A glutamate sat on a loop just past a helix in the target, a Rap1a immunity protein domain-containing protein from Marichromatium, and both chains of an antibody Fv reached toward it. Structures and outcomes alike were computed, with nothing measured in a lab.

Target: MRSTPSLRQRLLTACLLPLLAAPALALERQDFDYETTRNLYNICSVPSGDAHAMTAALACRAFIEATMQYHDAVSAHEALEPLVCHPPKATLADAQAAFLDWAGKHADEGSLMDEVPVKGVVRALAERYPCR

Starting Fv: VH: QVQLQQSDAELVKPGASVKISCKASGYTYIFVAIHWVKQKPEQGLEWIGYIYLDFGITKYNEKFKGKATLTADKSSSTAYMQLNSLTSEDSAVYFCKMGIKGYWGQGTTLTVSS VL: DIVMTQSQKFMSTSLGNRVSVTCKASQNVGSSVAWFQQKPGQSPKTLIYSASNRASGVPDRFTGSGSGTDFTLTINNVQSEDLAEYFCQQTYDTTRTFGGGTKLEIK

In silico complex, binder last:
Amino acid sequence: MRSTPSLRQRLLTACLLPLLAAPALALERQDFDYETTRNLYNICSVPSGDAHAMTAALACRAFIEATMQYHDAVSAHEALEPLVCHPPKATLADAQAAFLDWAGKHADEGSLMDEVPVKGVVRALAERYPCR
Amino acid sequence: QVQLQQSDAELVKPGASVKISCKASGYTYIFVAIHWVKQKPEQGLEWIGYIYLDFGITKYNEKFKGKATLTADKSSSTAYMQLNSLTSEDSAVYFCKMGIKGYWGQGTTLTVSS
Amino acid sequence: DIVMTQSQKFMSTSLGNRVSVTCKASQNVGSSVAWFQQKPGQSPKTLIYSASNRASGVPDRFTGSGSGTDFTLTINNVQSEDLAEYFCQQTYDTTRTFGGGTKLEIK
């Protein structure tokens, strides 16, 4: 058997390998064109310390709020079966967390992540808050 | 105006499978479910399940799980229902229906006869 | 499954009369009830949704009422074209269920 690396090298290798093998998705200007669910995922994933954190947070929340207001209004007005049934106490922060969790699980699935972001938000919330 | 056009009547033998189509037009929303309903002669209506055309998300009446399979082709706005392992109990008129307001297809008569 | 019961299978009336078709749910379904009309050889047609909302193109003489477990479709000023079978449906539960139907005949 080959010699094991030093504890320092084993720890650094383990920490660096995941970071180097999974490059962080950078926020791009075209993400704000909202063409794909991936665009919205990039916006909603901006960490709070980033120079664009305030803008990204407002954009993310505004998009999710508008999506759900439209879903609810169209479902009620056209008497459609709703895809999402929010509990009364669910917050916009809860909805964002549901979308981030869902999109993270599906990040490598182009068939889902290339859809318009309205569909990605609805899929995520329909999984978290299904109707009876 | 919303219209649902179903495929033609089918005459099939027991044990076979059949696929019934429902082409939707005149709608503009992506939150649209197509429901399937069974009606036997002199009997009531039974709900089979639904599919969202754009999402592919389905719900089934437990009674019809394994009997019916719902699919959709969003590019053609067409919902499909496949019925498997056909018996005389599957002979009925099958309707598709859009939304709670209920735009109904014209019905597809299935006759299972040996 | 939620059972929807239409206790009268047949009803007979005269032109111009008022009739009421009843439907009882085996549990509380709120206002999540629809009514359909089916004439012989035709597809069902939605009359009422959400217990009391008339579908587009349905004459004002059709009204729906009720909530919870007891629902009524009322037909005022019955016309000859109202000769049909009438079904209720609950949409409260994922598994939709229909009433057994009420056939309206005109003397």

Numbering runs sequentially along each chain. Binder residues are marked heavy or light, and unmarked ones belong to the target. The glutamate was E81, in the loop from A79 to L83. The site also took in helical stretches at Y70 to E78 and V118 to R123, and the terminal C131 and R132. Each design made one swap in the reference, meaning the best design up to that point.

The predicted effect of light Y92N, in CDR-L3, on binding was neutral. The tyrosine had rested against R132 and made a backbone hydrogen bond to it, whereas asparagine only grazed it. A new salt bridge from light D93 to R132 may have offset the loss. The starting Fv remained the reference.

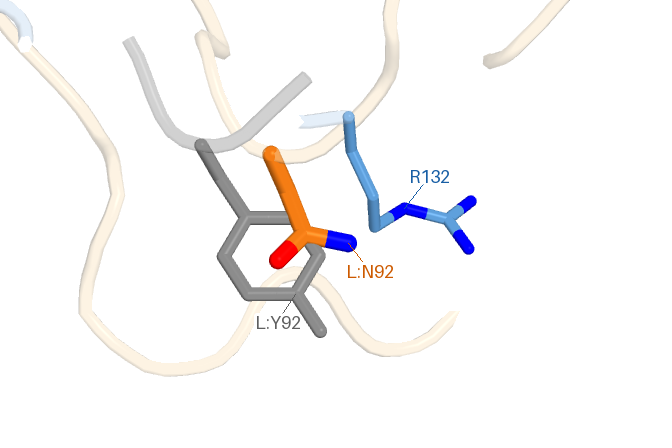
Light Y92N beside R132, with the old side chain gray, the new one orange and the target blue. Throughout, dashed lines are the polar contacts of just the one model drawn; the discussion ignores those that don't recur across predictions.

For light Y49K, in the framework, predicted binding was far lower. The tyrosine had covered A79, and a charged, flexible lysine was probably a poor partner for that methyl group. The variant could not be placed reliably on the target, so its contacts were unknown.

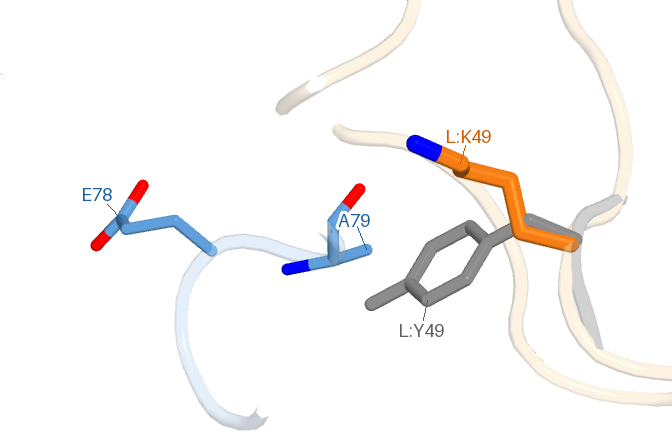
Light Y49K laid onto the earlier design's pose, with E78 and A79.

The short version for heavy Y29L, in CDR-H1: much worse expected binding. Tyrosine had lain against V74 and E78 and hydrogen-bonded to the latter. Leucine touched both and reached L80, but could not make that bond. The missing ring, hydroxyl or both may have been responsible.

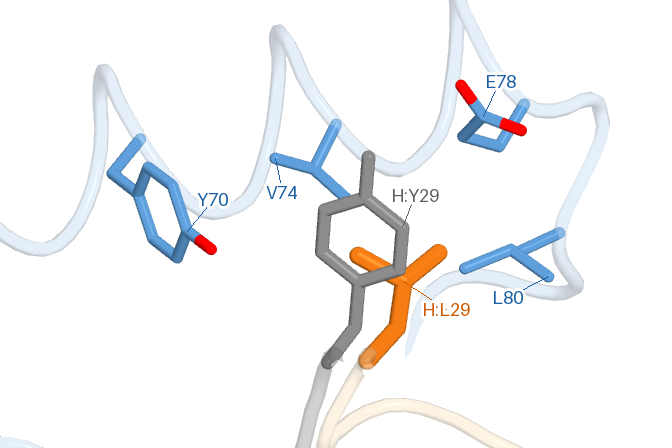
Heavy Y29L with Y70, V74, E78 and L80.

The heavy K101L variant, in CDR-H3, was dropped, with far worse modelled binding. Lysine had touched E78 and A79, while leucine kept only A79. Heavy D54 also lost its backbone hydrogen bond to K119, and heavy I100 its contact with L80. A positive charge plausibly suited the acidic E78, even without a salt bridge.

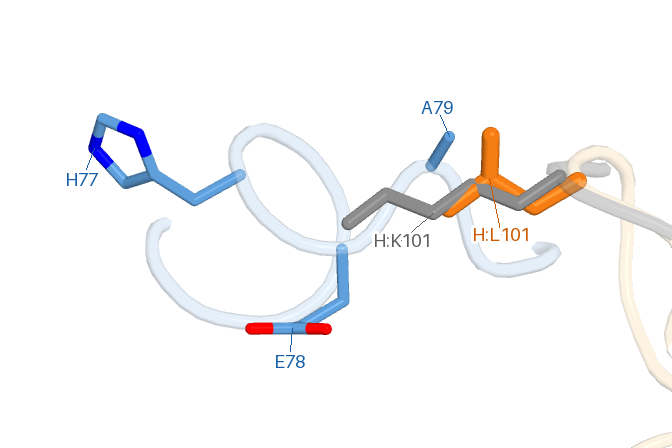
Heavy K101L with H77, E78 and A79.

The binder carrying heavy I100L, also in CDR-H3, outperformed the reference in predicted binding and replaced it. Both residues nestled against A79, L80 and E81 and made a backbone-to-backbone hydrogen bond with A79. The contacts did not explain the gain, though leucine's different branching may have fitted the loop better.

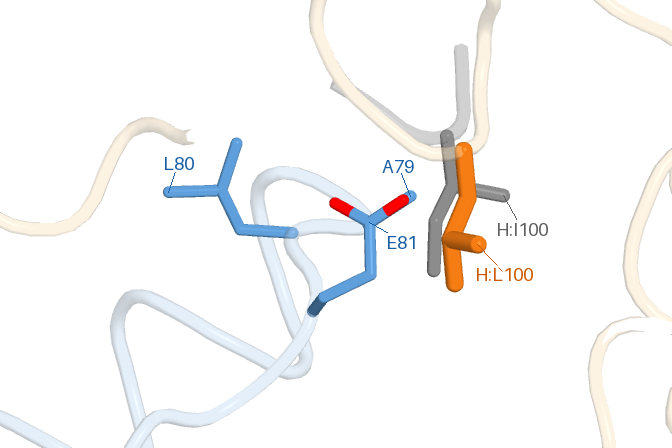
Heavy I100L with A79, L80 and E81.

Incorporating heavy Y52V, in CDR-H2, was predicted to reduce affinity sharply. Tyrosine had hydrogen-bonded to the backbone of E81 and P82 while leaning on L83. Valine, short and nonpolar, kept only the L83 contact, and a new hydrogen bond from light T94 to the C131 backbone apparently did not compensate.

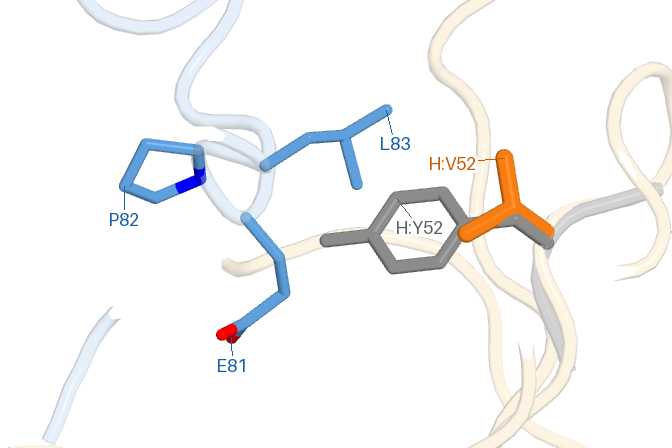
Heavy Y52V with E81, P82 and L83.

The computed effect of heavy A33N, in CDR-H1, on binding was favorable, and the swap was carried forward. Alanine had scarcely reached E81, but asparagine hydrogen-bonded to it, the likely source of the gain. Heavy D54 also picked up a salt bridge with K119, while heavy H35 lost contact with E81.

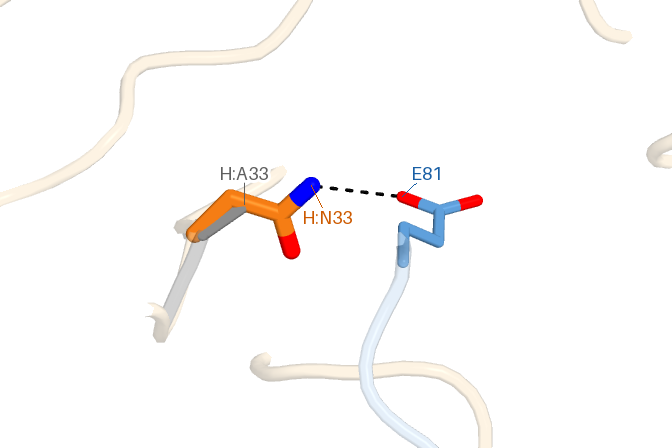
Heavy A33N beside E81.

For light T94S, in CDR-L3, predicted binding was steady, and the reference stood. Threonine only brushed R132 in this reference, as did serine, so its extra methyl group seemed to matter little.

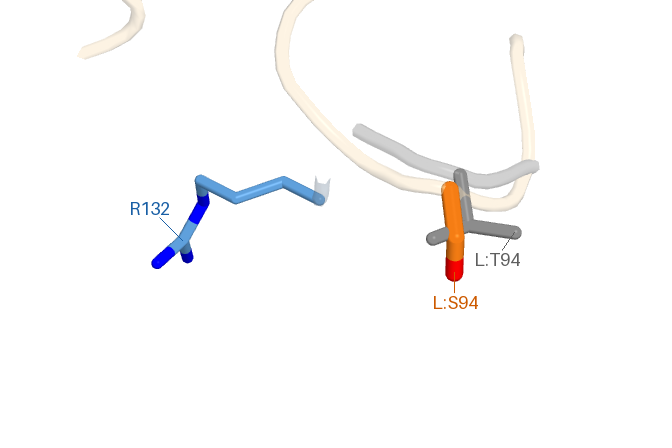
Light T94S beside R132.

In short, heavy Y52H was expected to bind much worse. No dependable bound arrangement emerged for it. Histidine is aromatic and polar but shorter than tyrosine, so, as with valine, the trouble may have been a failure to reach the backbone of E81 and P82.

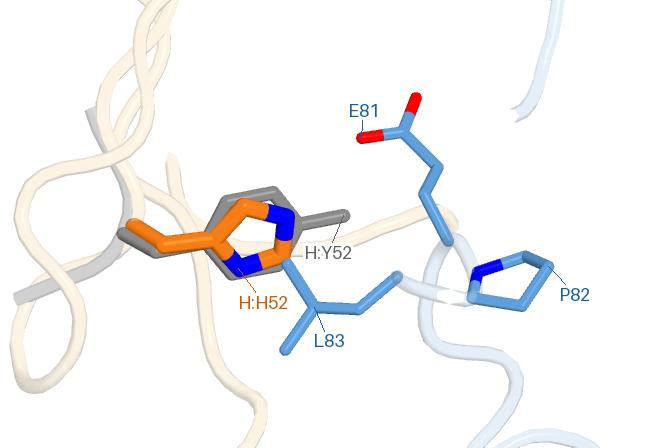
Heavy Y52H with E81, P82 and L83.

The heavy F31I variant, in CDR-H1, was set aside, with worse predicted binding. Phenylalanine had spanned Y70, H71, V74, L83 and V122. Isoleucine kept H71 and V74 but traded the rest for S75 and L80. Heavy Y29 gained a hydrogen bond to E78 and contact with L80, and heavy N33 settled against E81, yet these seemingly could not replace a ring bridging both helices.

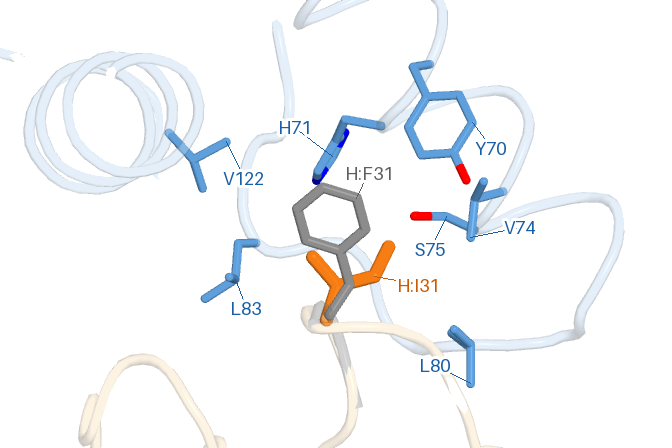
Heavy F31I with Y70, H71, V74, S75, L80, L83 and V122.

Carrying heavy F55L, in CDR-H2, the binder fell far short of the reference in modelled binding. Phenylalanine had pressed against L83, K119, V122 and R123, with a backbone hydrogen bond to R123. The variant's placement was too uncertain to read, but leucine probably covered less of this patch, where the stems of lysine and arginine can add nonpolar surface.

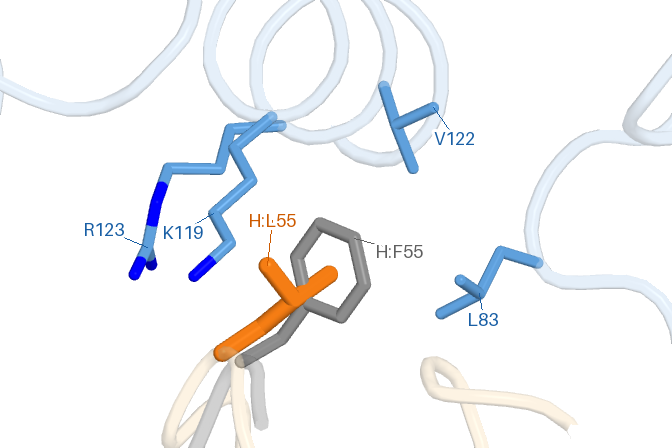
Heavy F55L with L83, K119, V122 and R123.

Introducing heavy D54Y, in the same loop, was predicted to cut affinity greatly. Tyrosine kept the backbone hydrogen bond to K119 but replaced the salt bridge with simple contact. Heavy F31 lost touch with L83 and heavy F55 with R123, although heavy I57 met L83 and heavy Y29 hydrogen-bonded to E78. Both the lost charge and the added bulk may have hurt.

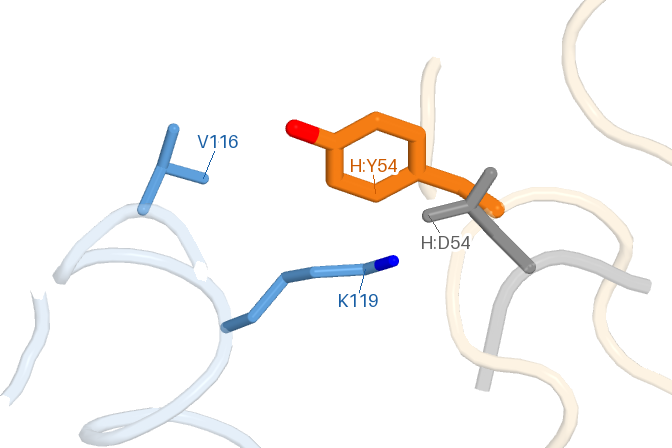
Heavy D54Y with V116 and K119.

The predicted effect of light Y92R on binding was detrimental. Arginine still lay against R132, but it lost tyrosine's backbone hydrogen bond and brought two positive charges together. Since asparagine had given up that bond without penalty, repulsion was the likelier cause.

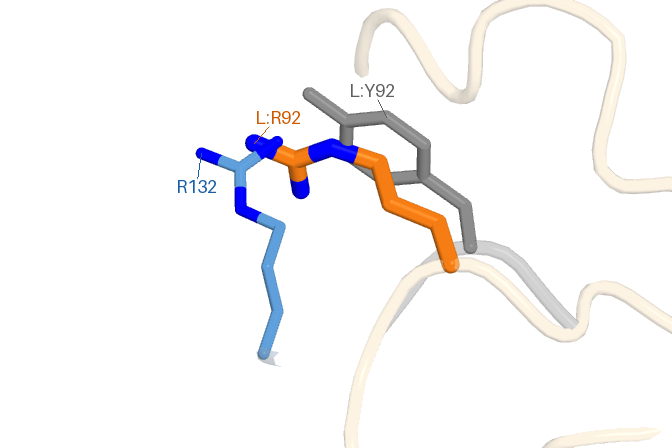
Light Y92R beside R132.

For heavy F31Y, computed binding was lower. Tyrosine kept the contacts with Y70, H71, V74 and L83 but lost V122, as isoleucine had. Its hydroxyl perhaps kept the ring from seating fully in this largely nonpolar pocket.

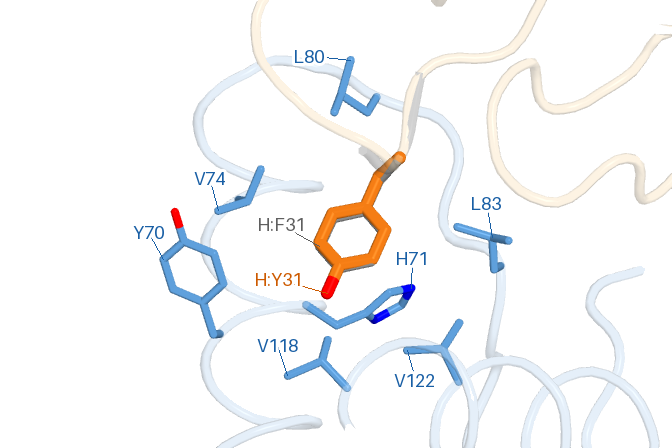
Heavy F31Y with Y70, H71, V74, L80, L83, V118 and V122.

The short version for light R96P, in CDR-L3: far worse predicted binding. Arginine had formed a salt bridge with E81, and proline made no lasting contact with the target. Losing the charge pair was the simplest explanation, though proline may also have distorted the loop.

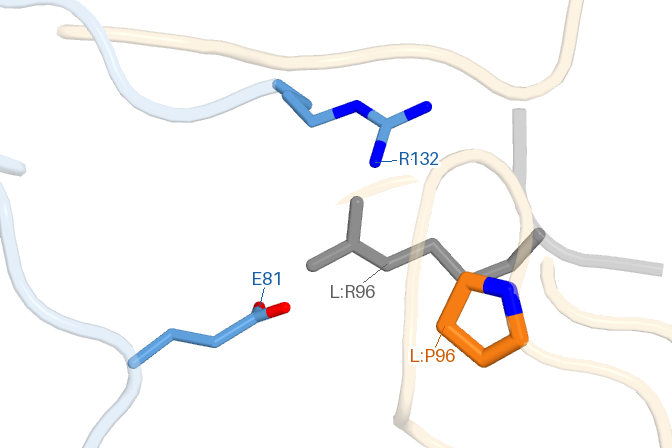
Light R96P with E81 and R132.

The light T95P variant, one position earlier, was a keeper, with better predicted binding, and became the reference. Neither residue held onto the target itself. However, light D93 gained contact and a salt bridge with R132, and heavy K59 a hydrogen bond to the C131 backbone. Proline restricts the backbone and may have held CDR-L3 in a shape suited to the target's tail.

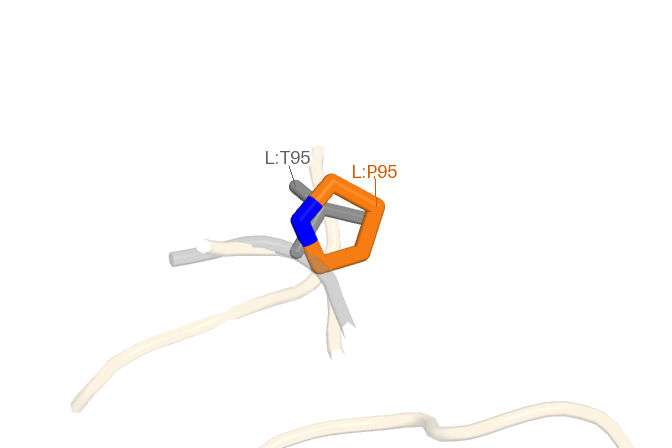
Light T95P, with no target residue near enough to be drawn.

The binder carrying light Y92E roughly matched the reference in predicted binding, and tyrosine stayed. The ring had rested on R132, whereas glutamate hardly met it and formed no salt bridge. General attraction between the opposite charges may have balanced the lost contact.

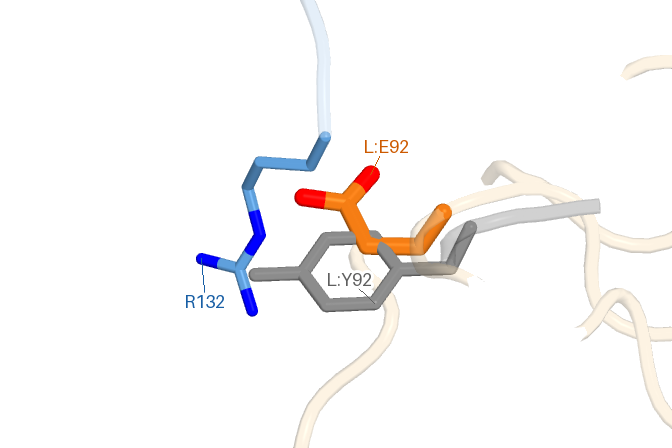
Light Y92E beside R132.

The best design overall combined heavy I100L, heavy A33N and light T95P. It was predicted to bind far better than the starting Fv, with a confidently modelled interface.

Final Fv: VH: QVQLQQSDAELVKPGASVKISCKASGYTYIFVNIHWVKQKPEQGLEWIGYIYLDFGITKYNEKFKGKATLTADKSSSTAYMQLNSLTSEDSAVYFCKMGLKGYWGQGTTLTVSS VL: DIVMTQSQKFMSTSLGNRVSVTCKASQNVGSSVAWFQQKPGQSPKTLIYSASNRASGVPDRFTGSGSGTDFTLTINNVQSEDLAEYFCQQTYDTPRTFGGGTKLEIK

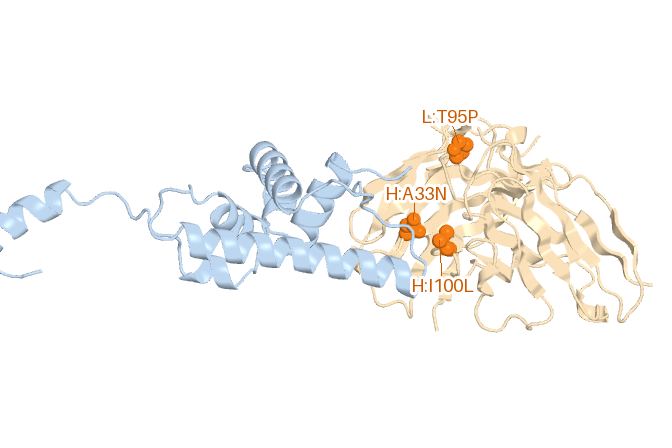
The whole final complex, with the target pale blue, the binder pale orange and the side chains that differ from the start as orange spheres.

The predictions favored aromatic side chains over the helices and the neighboring loop: heavy F31 between Y70, V74 and V122, heavy F55 across L83, V122 and R123, heavy Y29 at V74 and E78, and light Y49 at A79. They favored surrounding E81 with polar partners, namely a salt bridge from light R96, a hydrogen bond from heavy N33 and the long reach of heavy Y52 to the loop backbone, with heavy L100 fitted alongside. Complementary charges suited the rest, with heavy D54 at K119, heavy K101 near E78 and light D93 at R132, the last apparently helped by light P95.

Light positions 92 and 94 tolerated some change, short of a positive charge at light 92 beside R132. The predictions argued against shrinking the other interface aromatics, adding a hydroxyl at heavy 31, or removing the charged partners of E78, E81 and K119.